# Fitting a minibinder to a universal stress protein

The target is a universal stress protein family member from Hyphomicrobiales.

Target sequence: MSDMTAKETEMAKDTDAAPIKRRKFLVVVDETSECEVAIHFAARRARHTKGGLVLLAALEPGGFEHWLGVENLMKEEAREEAERILHRHAARVNEVSGLMPELEIREGTKSDIVKAMIKEDPAISILVLAAGTGKEGPGPLVQMAAAGVGAGFSIPVTVVPGSLSEDEIHDLA

The site centers on one of the target's β-strands, the loop leading into it and the surrounding helices. Our binder is a 74-residue miniprotein that presents a β-sheet and a C-terminal tail.

Starting binder: SDPFEGRTYKVTDDDGEEVEAEAIESRLLWYDEDTDRYIYVVLFRNGDDTFLRLVGTKDPDDPEIFEVTFFVDR

The predicted pose of the binder on its target:
Amino acid sequence: MSDMTAKETEMAKDTDAAPIKRRKFLVVVDETSECEVAIHFAARRARHTKGGLVLLAALEPGGFEHWLGVENLMKEEAREEAERILHRHAARVNEVSGLMPELEIREGTKSDIVKAMIKEDPAISILVLAAGTGKEGPGPLVQMAAAGVGAGFSIPVTVVPGSLSEDEIHDLA
Amino acid sequence: SDPFEGRTYKVTDDDGEEVEAEAIESRLLWYDEDTDRYIYVVLFRNGDDTFLRLVGTKDPDDPEIFEVTFFVDR
């Protein structure tokens, strides 16, 4: 009779121990055209899971030992550019998802920064990357993630083909 | 001839839980010479939940998978 309508979800058995941390998707924002795909995908996943979103810009040093004085000037310009880029993406994320992403600018290599952030913030639980699909390959961070060592490690990586359309993102995220 | 489609694998969901999920489709991204693995993006489904993961396999004809995670070294 009415039991057919009631394949209702069994009540959660013990919700009093609810986690006090929100699950956060981490996206590394870079100069690639496909990073917007990763941001869009992650924002939708974060919204659907009621999680958070972290946008990271890494200020990587290049040959800077030969550029001590010039290095300081280049860091200021690089930081200002990273801020503009992050704020642009944050505004877009807010428009399409209602989320207020956390914005992080860190100095160092992308991999070292991501490792440090995962240790610092256990709520960071998914790394989202966009993979390039052209002849130059998927990008160095995706390649580095794929070369990782075995079990006992820390968070899954969601890799989104950089060629996904908005409709595909809408369907998959 | 998707090497993963229809097979079930133990993978990590977005909550960090290991689940048994069905591979729905995949896309080969590249062959990684350093690890001797073919690297794919695979769409997994567990019930109503779907998620994309980067996996590798040494043999696409008999795919044992290596789920990619981002490591913090011990």

Every structure and binding outcome here is computed, not measured. Each candidate makes one or two replacements in the parent, the best binder up to that point, and is compared with it.

## Around the target's R23 and R45

Once D15→Y is in the binder, predicted affinity is much higher. D15 forms a salt bridge and a backbone hydrogen bond with the target's R23. Tyrosine gives up the bridge, keeps the hydrogen bond and rests against target T49, while binder L54 picks up target V157. Covering surface with a ring may be worth more here than an exposed charge pair. This candidate becomes the parent.

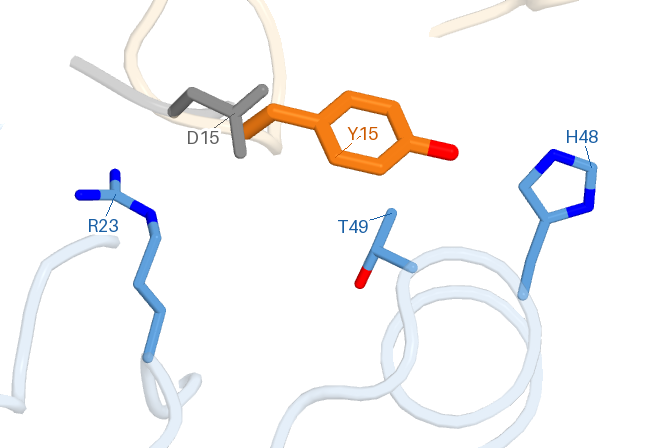
D15→Y, with the old side chain in gray, the new one in orange and target residues R23, H48 and T49 in blue. In every panel, a dashed line is a polar contact in that particular model; the description keeps to bonds found in a majority of the models.

Next comes D49→E, and predicted binding worsens. The longer acid on strand 4 keeps the salt bridge to the target's R45 and adds a hydrogen bond to its H48, though binder F71 loses target G152. These contacts don't readily explain the decline. D49 stays.

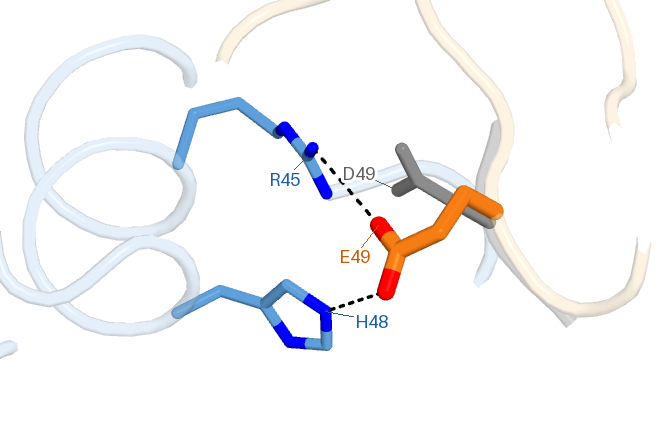
D49→E beside target R45 and H48.

If the binder takes D13→N and Y15→V, the complex is expected to form far less readily. Position 13, on strand 1, only grazes target I126 either way. Valine keeps tyrosine's contacts with target R23 and T49, while binder V41 loses target V159. The smaller side chain or the lost charge could be responsible; neither is kept.

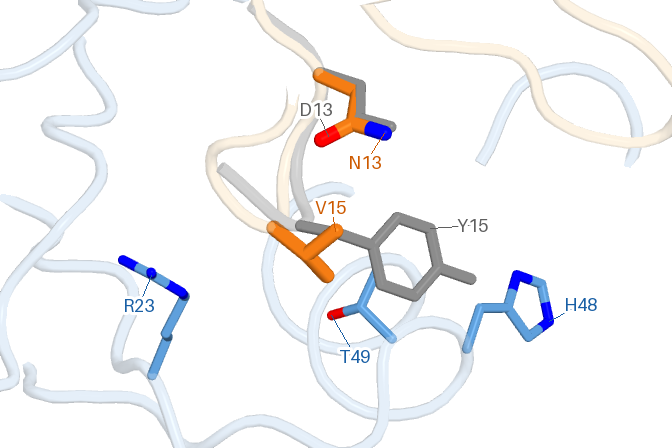
Y15→V and D13→N, with target R23, H48 and T49.

With Y15→D and L29→F, predicted binding is sharply down on the parent. The model cannot place this binder reliably, so there are no new contacts to read. Undoing the tyrosine plausibly costs something, but the bulkier residue on strand 2, where L29 only brushes target P138 and V159, may contribute too.

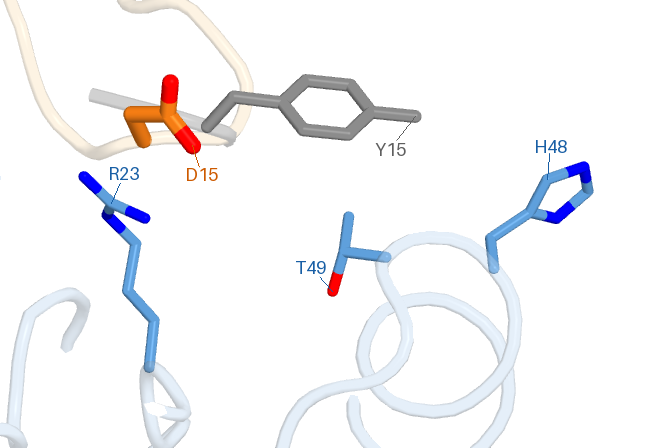
Y15→D near target R23, H48 and T49.

As for D14→N, modelled binding gets much worse. In the parent, this loop aspartate lies against the target's F25 and pairs with its R45. Asparagine is nearly the same shape but neutral, and no dependable pose emerges. That suggests the charge helps anchor the loop, and D14 stays.

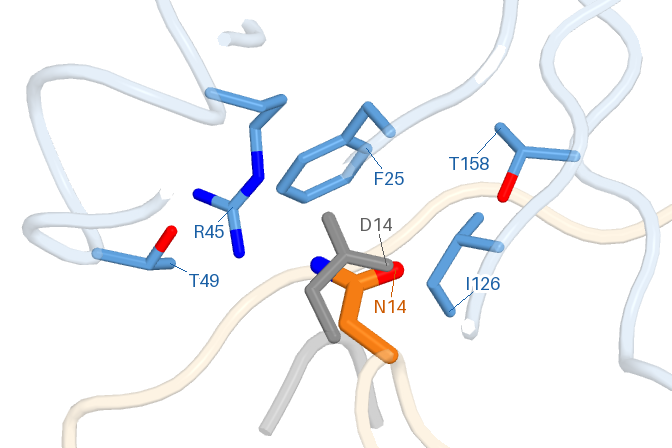
D14→N among target F25, R45, T49, I126 and T158.

## The sheet and the tail

The candidate carrying R27→Y and F71→M shows diminished binding in the prediction. On strand 2, tyrosine settles against target P161 and L164, improving on arginine's glancing contacts. In the tail, however, F71 lies along the target's G148–G152 loop, whereas methionine only skims F153–I155. Binder T69 also loses its hydrogen bond to target S154. The loosened tail may outweigh the new packing, and the parent stands.

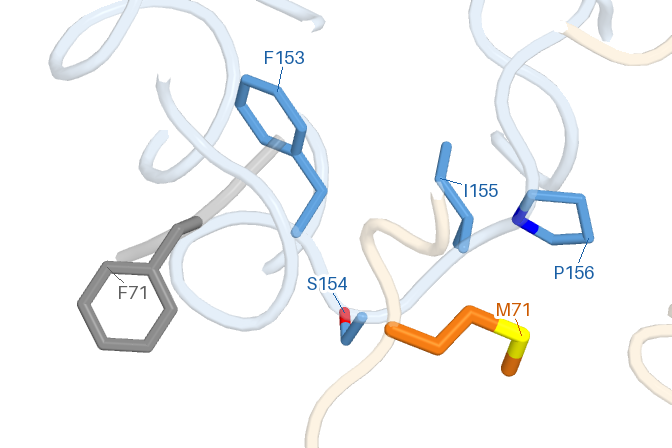
F71→M by target F153–P156, with the old binder laid onto the new pose.

Once D49→G and R74→K are in place, expected affinity is far lower, and no convincing complex forms in the model. Glycine removes a salt bridge to the target's R45 and tends to destabilize strands. That looks more disruptive than exchanging positive residues at a tip that hardly reaches target K119, but the two aren't tested separately.

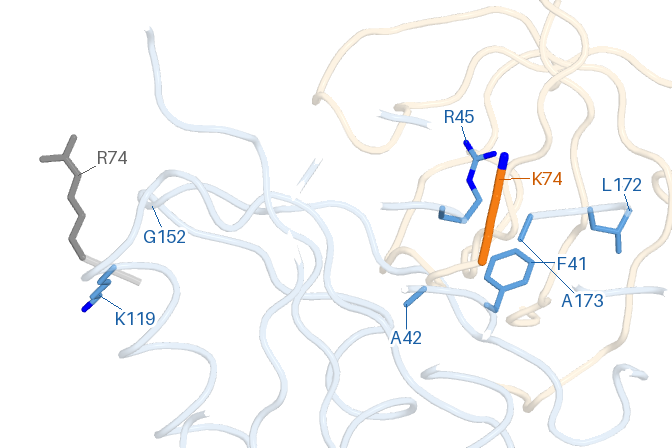
R74→K with target residues including R45, K119 and G152, the variant laid onto the earlier design's pose.

The next pair is F51→L and L54→Y, and predicted binding worsens greatly. F51 has only a passing contact with target R45. L54 is central: its backbone pairs with the target's V157, and its side chain sits against V157 and V159. Tyrosine may be too large or polar there, though without a trustworthy pose that remains a guess. Both are dropped.

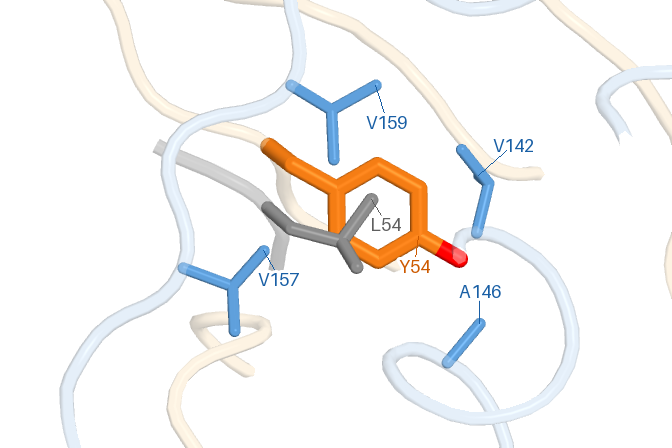
L54→Y against target V142, A146, V157 and V159.

If strand 2 takes E25→R and R27→F, the complex is predicted to form more readily. E25 has no steady partner, while arginine forms a salt bridge with the target's E168. Phenylalanine lies against target P161, whose ring suits an aromatic face. Binder L29 and V41 gain contacts with target V159 and P161 respectively, although F71 loses target G152. Either replacement could be behind the gain, and both pass into the new parent.

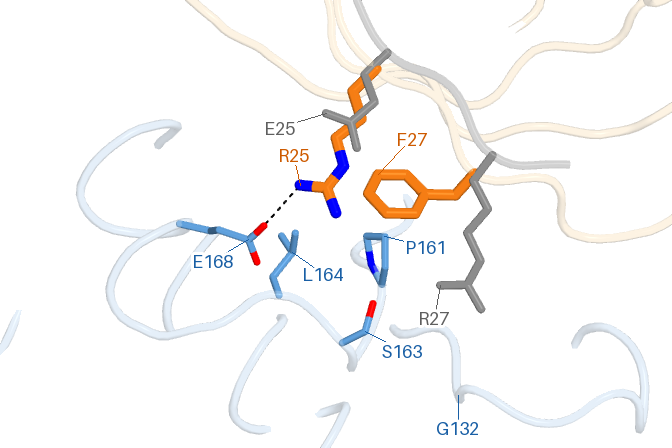
R27→F and E25→R, with target P161, L164 and E168.

## Along the target's strand and its approach

With R53→K and F71→Y, computed binding is far below the parent's. R53, on strand 4, lies against target P156 and hydrogen-bonds to target T158; lysine holds neither. Tyrosine leaves the target's G148–G150 stretch for I155 and P156. The whole binder shifts, and its T12, D14 and Y15 each lose a contact. Both replacements look conservative, yet arginine's flat end group and phenylalanine's nonpolar tip may each matter. Neither is kept.

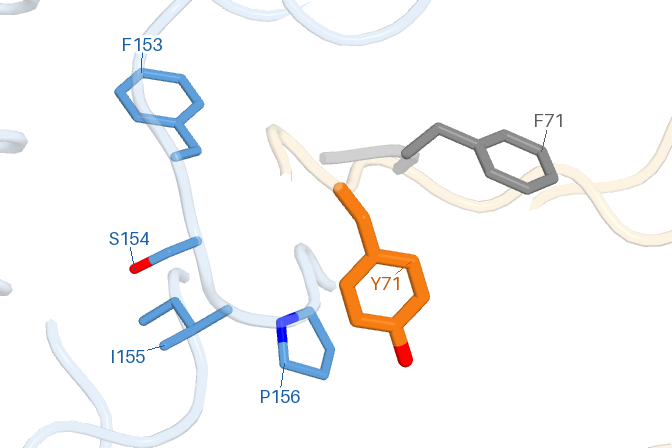
F71→Y by target F153–P156, with the old binder laid onto the new pose.

When it comes to L29→Q and L52→F, predicted binding gets much worse. Polar glutamine abandons leucine's contact with target V159. At position 52 on strand 4, phenylalanine still meets target F41 and V160 and extends to V159, P161 and L164. But the binder moves, and D14 loses both F25 and R45 on the target. The extra bulk may gain local contacts at a distant anchor's expense, so the leucines stay.

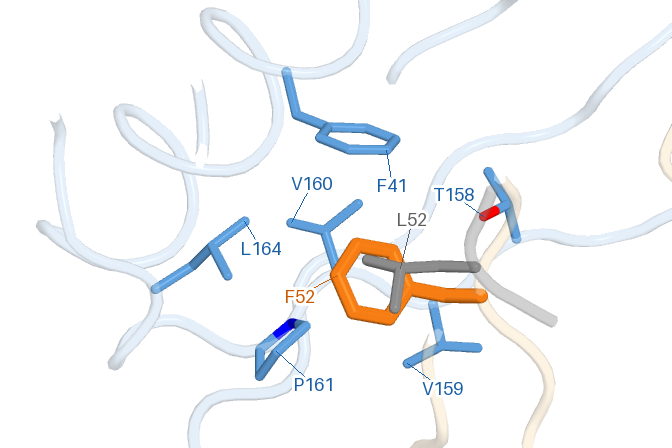
L52→F among target F41, T158–P161 and L164.

The G16→Q and R74→D candidate has enhanced predicted binding. G16, on strand 2, scarcely meets target R23; glutamine hydrogen-bonds to the backbone of target S125 and rests against S125 and P156. At the tail's tip, aspartate pairs with target K115, and neighboring D73 gains a salt bridge to target K119 and a backbone bond to target A151. Binder Y15 trades its hydrogen bond to R23 for packing. An acidic tail suits these lysines, though the credit can't be divided. Both replacements enter the parent.

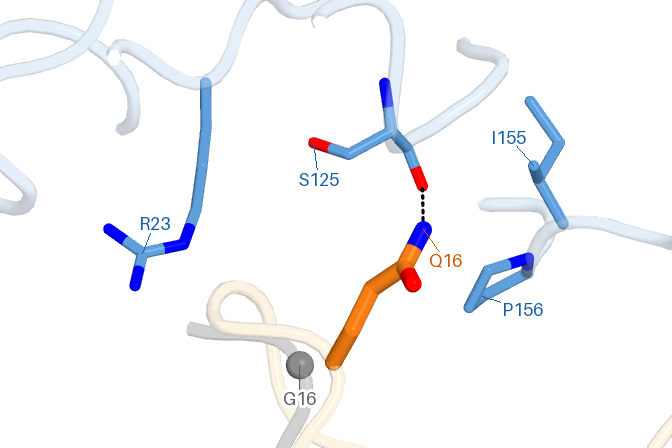
G16→Q beside target R23, S125, I155 and P156.

## The helix faces and the nonpolar center

Once G56→A and V68→N are in the sequence, predicted affinity is about unchanged. Position 56, on strand 4, has no lasting target contact either way. In the tail, asparagine keeps valine's packing against target A145 and A146 and adds hydrogen bonds to their backbone, while binder D73 loses its bond to target A151. Gains and losses may cancel, and the parent remains.

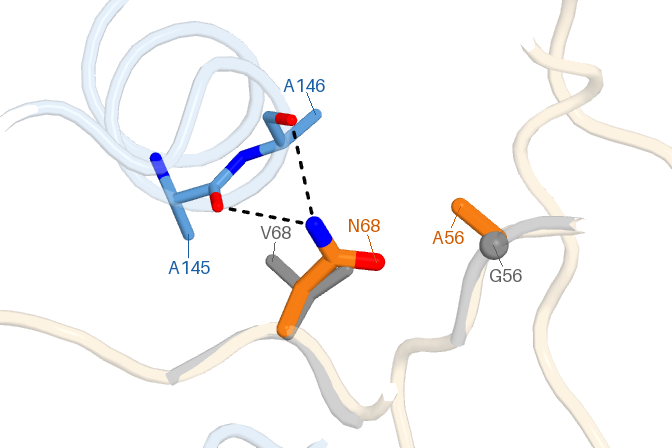
V68→N and G56→A, with target A145 and A146.

Then come T69→P and F70→H, and modelled binding worsens dramatically. T69 hydrogen-bonds to target S154, while F70 nestles among target V114, K115, I118 and L127 and pairs its backbone with target I155. The replacements keep only glancing contacts, and binder F71 comes away too. Proline constrains the backbone and histidine is a polar match for a greasy pocket, so either could dislodge the tail. Both are discarded.

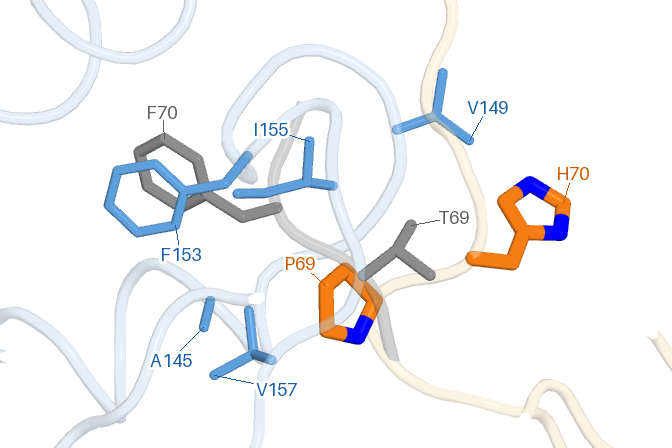
F70→H and T69→P near target V149, F153, I155 and V157, with the old binder laid onto the new pose.

If the binder takes L52→I, the complex is expected to form about as readily. Isoleucine retains the packing on target F41 and T158 and the backbone hydrogen bond to T158. It loses target V160, while binder V41 regains target P161. A similarly sized nonpolar residue seems to be tolerated, but L52 is kept.

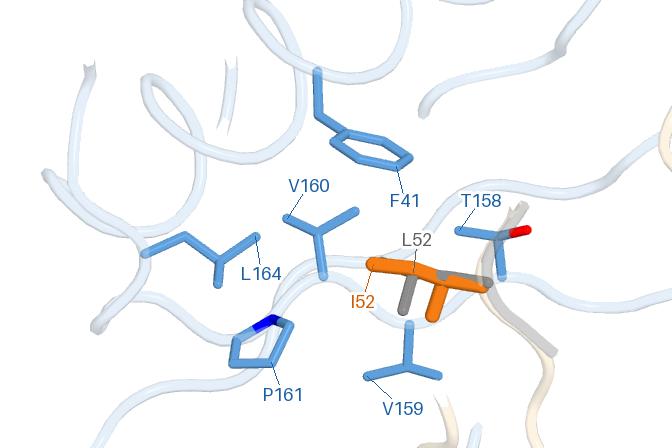
L52→I among target F41, T158–P161 and L164.

## The whole interface

The best design carries D15→Y, G16→Q, E25→R, R27→F and R74→D. Its predicted binding is far better than the starting binder's, and its interface is modelled with confidence.

Final binder: SDPFEGRTYKVTDDYQEEVEAEAIRSFLLWYDEDTDRYIYVVLFRNGDDTFLRLVGTKDPDDPEIFEVTFFVDD

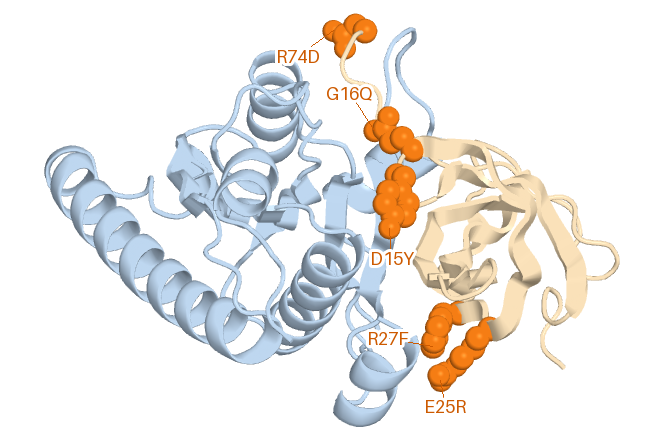
The final complex, with the target in pale blue, the binder in pale orange and side chains that differ from the start as orange spheres.

## What this target wants

The predictions favor a binder strand paired with the target's V157–T158, carrying leucine or isoleucine at 52, arginine at 53 and leucine at 54. Nonpolar binder residues surround it: L29 and V41 on target V159, F27 on target P161, and W30 against the helix bearing V142 and A146. In the tail, they favor T69 beside target S154, F70 in the nonpolar pocket and F71 along the glycine-rich loop.

Around the rim, the preferred charges complement the target's: D14 and D49 for its R45, R25 for its E168, and D73 and D74 for its lysines. Position 15 does best with tyrosine, even at the cost of a salt bridge, and glutamine at 16 reaches the target's backbone.

The predictions argue against neutralizing D14 or lengthening D49. With less certainty, since these changes come in pairs, they also discourage aromatics at 52 or 54, glycine at 49, lysine at 53, and replacing L29 or the T69–F71 stretch. Extra hydrogen bonds alone don't ensure better predicted binding.